# Reshaping a minibinder against a Streptomyces MarR regulator

The target is a *Streptomyces* transcriptional regulator of the MarR family, whose members recognize DNA through a winged helix-turn-helix fold.

Target sequence: MTHRHIPRPGRPRPVHVRRREILHGNCAGPASAHLQHNDRALRDDPGFPLYVAARVLANFYRPSLAELGLTDPHYLVLRVHWAQGPLGIKDLGETLSLDSGTLSPLVKRLELTGYVHRQRSRSEGRQVLVSTTEAGDALRVRADALAIEAWQALRYSPEEFDARIRFLNGLTRRLGIPA

Starting binder, 67 residues: MRREEKEKEFEFFKKIEKREEKNVKKNLRKLLKSGEISKEEYEEFVKRAEKQFKESLELIEKVILKN

Here is the predicted structure of the unmutated complex.
């Protein structure tokens, strides 16, 4: 069934006083703060475009990840380890913004498939370290090929890629979410 | 794609790979210093990381520059 909008209780239907922005054609940026207040539409809520973009990107990767035997969460765990090396469960959870109740089953599944290994640290901290196996390392090369294909499909220049990544990382920092 | 554009794209991905290798090695030194891994484990992780990053760079060069 198609519900093209998600109603927000108590929010009136907007009168589209934004027609001036449309009439400016290719003058894309808002000129002043009060014009931005008049352009409050669903697409101007940063939460909505982020939600849609994340779903579209996940759907783009899903067939290729399935060929590798990976789900999205399992891939993200491996991606962190390829970028940072061995991590304790707590540090891994902080990096992924996942609690331990969500993270531990993911790590256990990846260990059962042979892509990661859990070991107790040697020191008195006694934390469980998670690291990739040689089989998990080998997946990185195949995953890098998928990442290149995905970025080439976006047709951004290297400068545009860098700017988009900086924007997303900056958003995470501005919202005060710990890494 | 023009050769110059391919070289820029390669350098972009190469920079990402070098940054990740640096971060992995920094983390491994931290784990060794804190005693969470032994010297033997540290040396093995470094060896595997260097192999992994070398293989990734070779793939990136092949995919981007050879087409």

The site on the target includes a helix end and loop (W82 to P86), the wing loop around R122, and a helical stretch running from charged D137, R140 and D144 to hydrophobic I148 and W151. The binder lays two helices across it, joined by a loop near the wing.

All structures and binding changes here are computed from modelled interfaces, not measured. Each mutant is made from the current lead, initially the starting binder, and compared with it. Residues belong to the binder unless marked as the target's.

## The two helices and their connecting loop

The first mutant combines E17→S and V24→W. E17 forms a salt bridge with target R140 but lies near the like-charged target D144, while V24 rests on target A83, Q84 and G85. The calculation has no real preference, so the lead stands. W24 reaches target W82 and P86, whereas S17 has no steady partner; a gain and a loss may cancel.

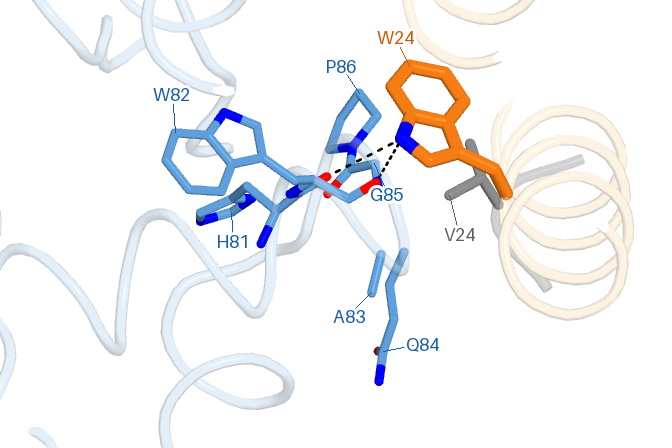
V24→W beside target H81 to P86, with the old side chain gray, the new one orange and the target's residues blue. The close-ups each come from a single predicted structure, whose polar contacts are dashed; some don't hold up in repeat predictions, and the text doesn't count them.

Next come I16→P, F53→Y and E55→I. I16 makes no lasting target contact, F53 leans on target R140, and E55 grazes target V141. The mutant is neither favored nor disfavored and is set aside. I55 settles against target V141 as Y53 leaves target R140, plausibly an even trade. Proline usually strains a helix, but no net cost shows here.

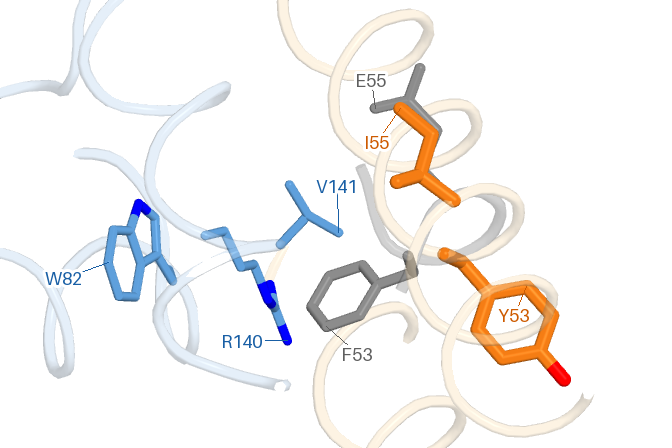
F53→Y and E55→I with target W82, R140 and V141.

L28→M changes a residue lying on target P86, and the accompanying Q52→D changes one against target D137 and R140. The calculation strongly disfavors the pair. M28 still meets the proline, but D52 loses the arginine and puts a negative charge beside target D137. Repulsion is a likely cause, though neither edit is tested alone.

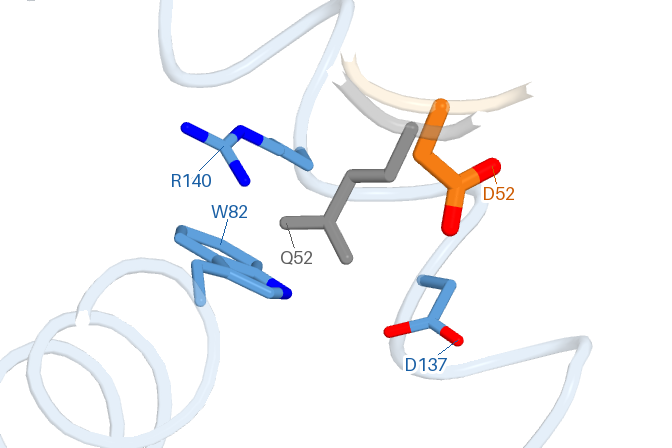
Q52→D near target D137 and R140.

Q52→S revisits that position, together with E36→Q in the loop, where E36 shares a backbone hydrogen bond with target R122. The result is level with the current lead, which stays. Q36 keeps that bond and adds contacts with target S121 and Q127, while S52 only skims the surface. This suggests that position 52 tolerates lost packing better than a negative charge.

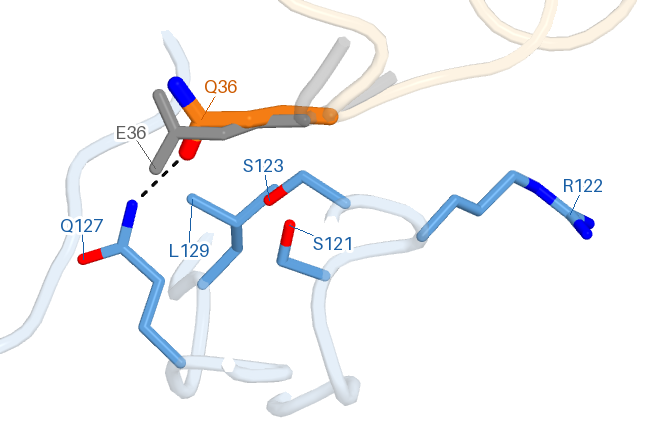
E36→Q among target S121, R122 and Q127.

Another mutant carries N27→Q and G35→Q. N27 hydrogen-bonds to the backbone of target Q84 and P86, and G35 brushes target R122 and S123. The calculation sees little difference, and neither edit is kept. Q27 retains the bond to target P86 and now rests against target Q84, perhaps an adequate substitute, while Q35 stays peripheral.

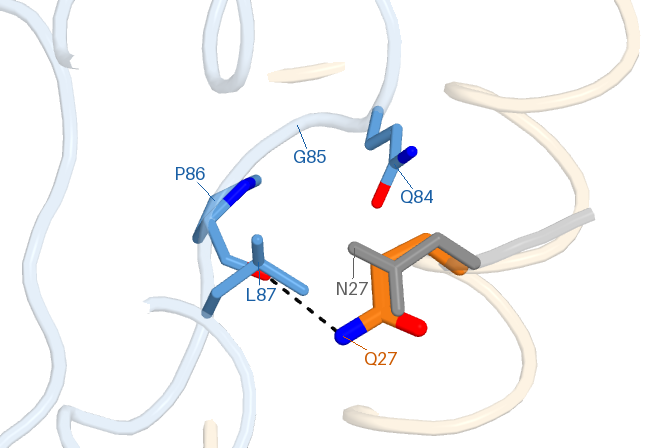
N27→Q alongside target Q84 to L87.

F12→Y, V24→Y and E36→A arrive together. F12 touches target W151, P158 and F161, V24 covers target A83 to G85, and E36 holds the backbone of target R122. This mutant is favored by the calculation and becomes the current lead.

Y24 keeps valine's contacts and adds target W82, Y12 gives up target F161, and A36 preserves the backbone bond. R48 also gains a hydrogen bond to target T132. Broader aromatic packing at position 24 may help, but the credit cannot be divided among the edits.

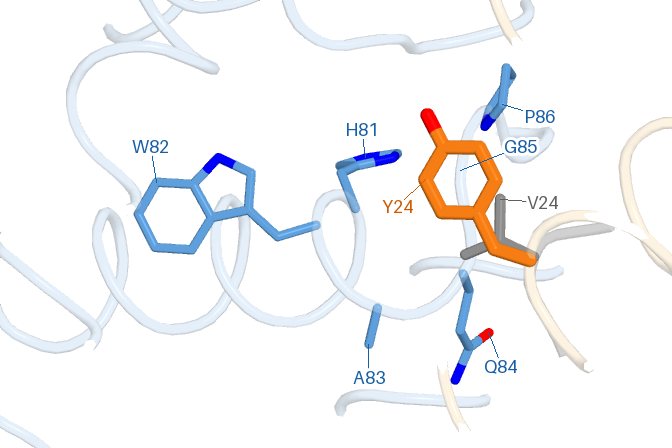
V24→Y against target H81 to P86.

## Hydrophobic patches and neighboring salt bridges

L59→K and I60→L alter the second helix, where L59 lies across target V141, D144 and A145 and I60 meets target I148. Predicted binding is about the same, so the lead is unchanged. K59 touches only target V141, forming no salt bridge, while L60 keeps isoleucine's partner. A new hydrogen bond from Y12 to target D162 may offset the lost packing.

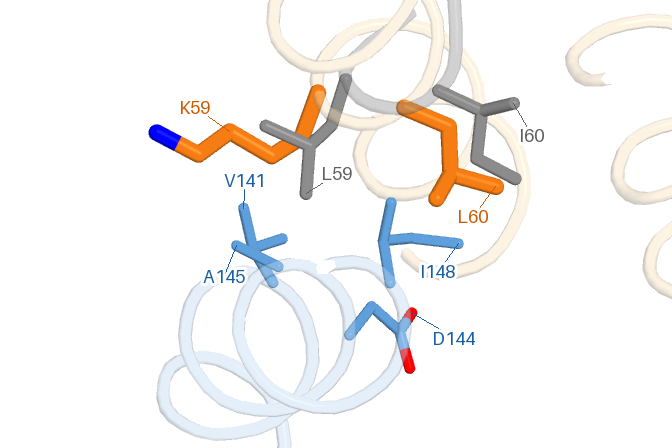
L59→K and I60→L facing target V141, D144, A145 and I148.

The next pair is F13→S and E41→L. In the current lead, F13 sits against target W151 and E41 forms a salt bridge with target R122. The calculation disfavors this mutant by a wide margin. S13 has no stable contact, and L41 merely grazes target Q119. Losing the aromatic packing, the charge pair or both probably accounts for the drop.

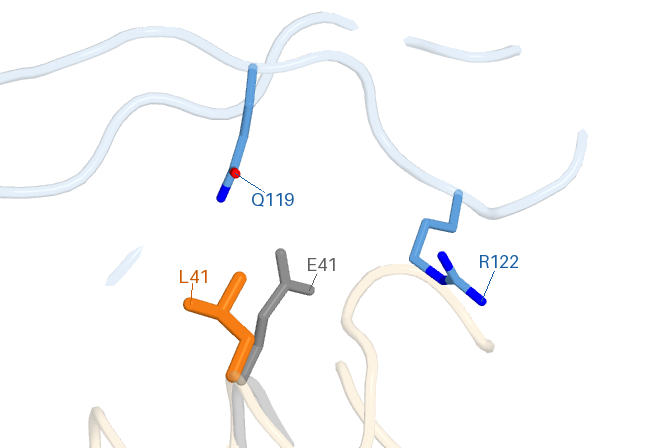
E41→L with target Q119 and R122.

E20→K, Y24→W and L28→V run along the first helix. E20 touches target A83 and pairs with target R140, Y24 spans target W82 to G85, and L28 meets target P86. The combination is disfavored. W24 bonds to the backbone of target H81 and V28 still reaches the proline, but N27 loses its bond there. K20 turns a salt bridge into a like-charge encounter with target R140, a plausible source of the penalty.

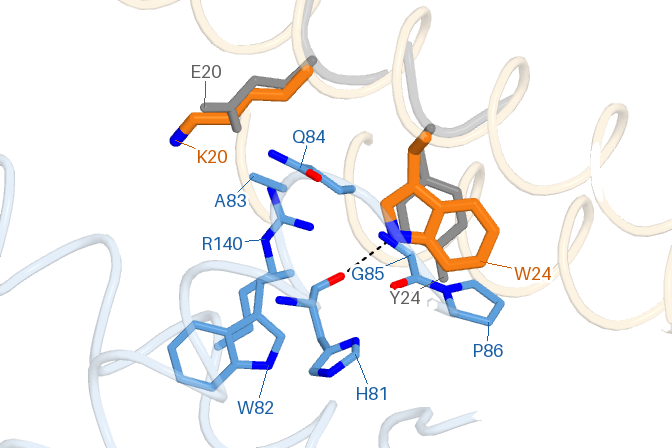
Y24→W and E20→K with target H81 to P86 and R140.

L28→H replaces the leucine on target P86, while V63→S replaces a valine just within reach of target I148 and Q152. The result is heavily disfavored. H28 contacts target G85 and P86, and S63 meets target I148, yet E20, N27 and R48 each lose an interaction. A polar ring may fit poorly in leucine's place and shift its neighbors, although serine could also weaken the second helix.

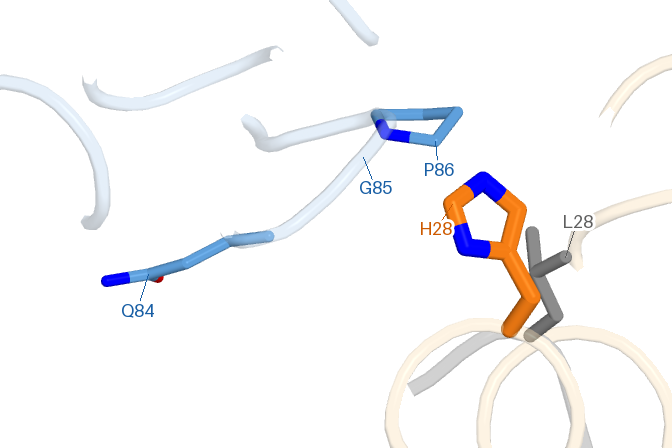
L28→H beside target Q84, G85 and P86.

## Around the target's wing

E41→Q and R48→K change two charged residues. E41 pairs with target R122, and R48 hydrogen-bonds to target T132 and T133 while forming a salt bridge with target D137. The calculation is indifferent, and the lead remains. K48 keeps target T132 and D137, so lysine seems to cover much of arginine's role. Q41 loses its salt bridge without evident cost, which points toward F13→S as the larger problem in the earlier pairing with E41→L.

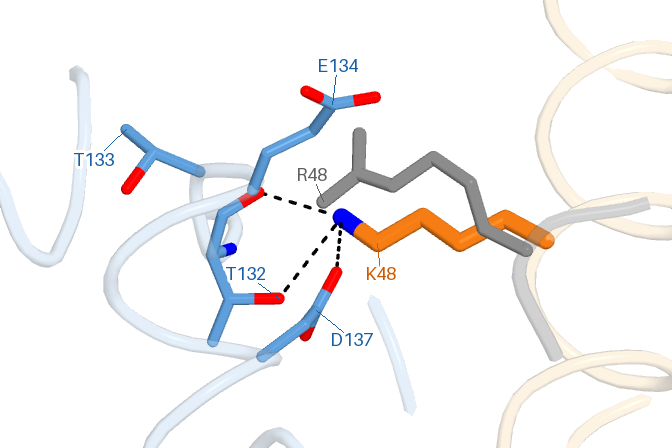
R48→K near target T132, T133, E134 and D137.

Y12→I is tried with A36→W. Y12 rests on target W151 and P158, and A36 makes the backbone bond to target R122. The calculation disfavors this mutant. I12 retains only target P158, while W36 spreads over target G88, S121, Q127 and L129 but loses the backbone bond. The added surface apparently does not repay what is lost at the two positions.

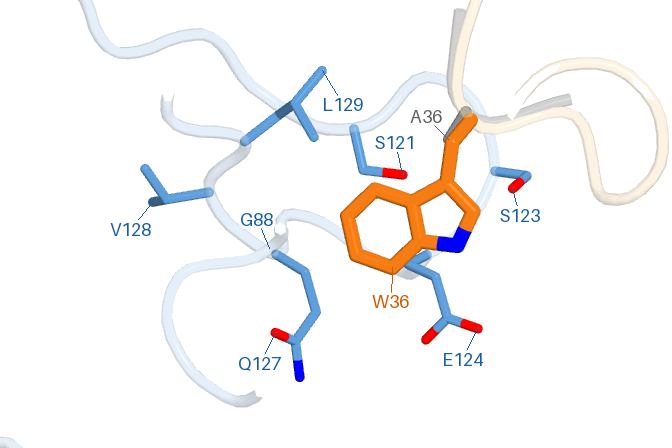
A36→W among target G88, S121, Q127 and L129.

## The target's charged helix and its flanks

E17→R reverses a charge paired with target R140, and V63→M lengthens a side chain that hardly reaches target I148 and Q152. The calculation favors the mutant, and both edits pass into the current lead. R17 forms a salt bridge with target D144, despite lying near target R140, and M63 nestles against target A145 and I148. Either the new charge pairing or the longer hydrophobic reach could explain the gain.

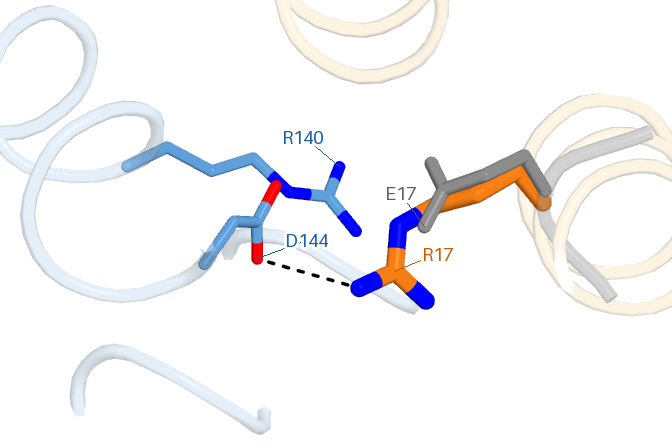
E17→R with target R140 and D144.

F13→Y adds a hydroxyl to the ring on target W151, while E20→K again replaces the glutamate contacting target A83 and R140. This pair is disfavored. Y13 keeps target W151 and adds target I148, but K20 loses its partners and approaches the positive target R79. N27 and L28 also lose hold of target P86. Both mutants carrying K20 fare worse, suggesting that this basic neighborhood resists lysine.

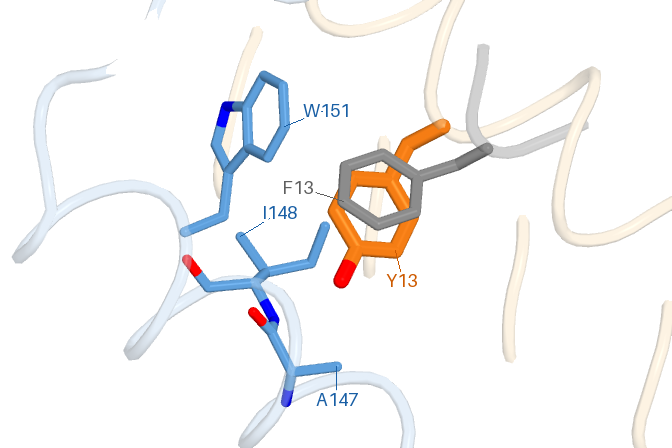
F13→Y beside target A147, I148 and W151.

E9→K, R17→H and F53→L follow. E9 skims target Q152 and P158, R17 pairs with target D144, and F53 lies against target R140. The calculation finds little to choose, so the lead stays. K9 meets target W151, H17 hydrogen-bonds to target D144, and L53 has no steady contact. A hydrogen bond may be enough at position 17, especially with arginine's repulsion removed.

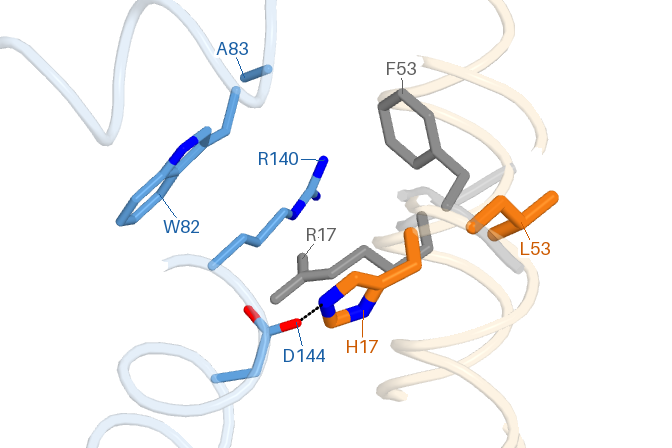
R17→H and F53→L with target W82, A83, R140 and D144.

Another combination is E20→S, N27→I and A36→T. E20 pairs with target R140, N27 bonds to the backbone of target Q84 and P86, and the A36 backbone bonds to target R122 and S123. The mutant is disfavored by the calculation. S20 offers target R140 only a hydrogen bond, while I27 and T36 exchange their bonds for packing on target Q84 and L129, respectively. The combined loss of polar anchors probably matters.

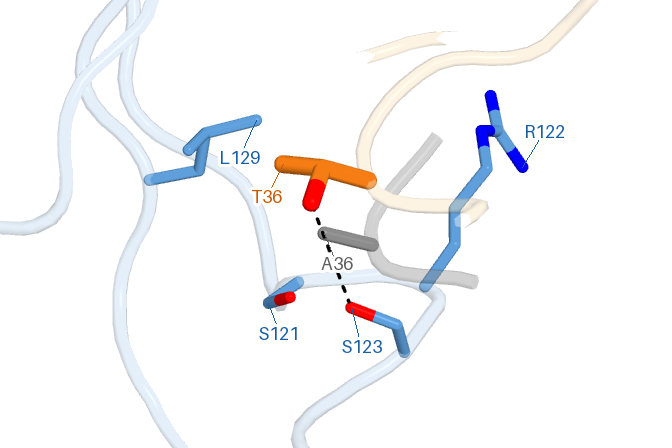
A36→T near target S121, R122, S123 and L129.

E9→M, R17→Y and Y24→T all lie in the first helix. E9 is at the fringe near target Q152 and P158, R17 pairs with target D144, and Y24 covers target W82 to P86. The mutant comes out about even and is not adopted. M9 contacts target S157, P158 and F161, Y17 hydrogen-bonds to target D144, and T24 bonds to the backbone of target A83 and G85. These interactions may compensate for the missing ring at position 24.

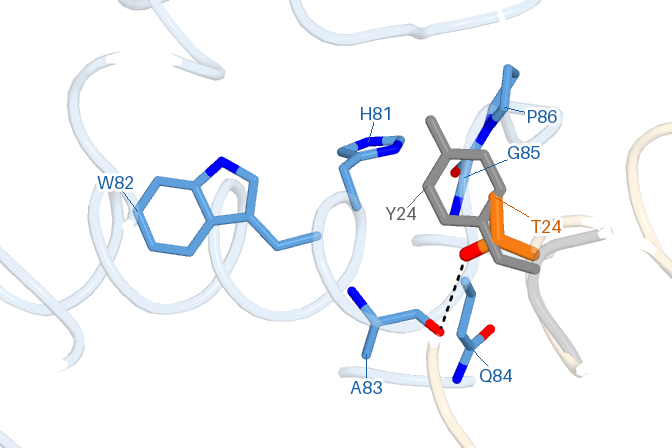
Y24→T against target H81 to P86.

## The whole interface

The best design overall carries F12→Y, E17→R, V24→Y, E36→A and V63→M. The calculation favors it over the starting binder, and its interface is predicted with confidence.

Final sequence: MRREEKEKEFEYFKKIRKREEKNYKKNLRKLLKSGAISKEEYEEFVKRAEKQFKESLELIEKMILKN

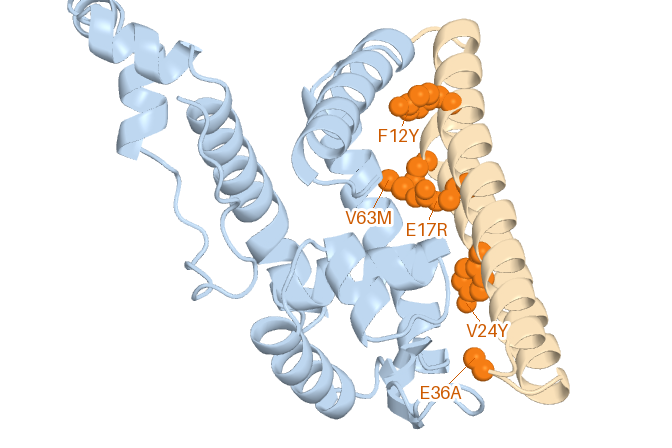
The final complex, with the target pale blue, the binder pale orange and side chains that differ from the start as orange spheres.

Because every mutant combines edits, preferences at single positions remain inferences. The predictions favor hydrophobic packing on both sides of a charged center. On one side, aromatic residues at 12 and 13 cover the region of target W151 and P158, with M63 reaching target A145 and I148. On the other, Y24 and L28 cover target W82 to P86, supported by the untested L31 and F45.

In the center, the predictions favor an acid at 20 for target R140, a base at 48 for target D137, and arginine or another hydrogen-bond donor at 17 for target D144. They also favor an amide at 27 to hold the target's backbone, and a residue at 36, such as alanine, that preserves the backbone bond to target R122.

The changes to avoid, by these predictions, are lysine at 20, aspartate at 52, histidine at 28, loss of the rings at 12 and 13, and swaps at 27 or 36 that give up their hydrogen bonds for packing.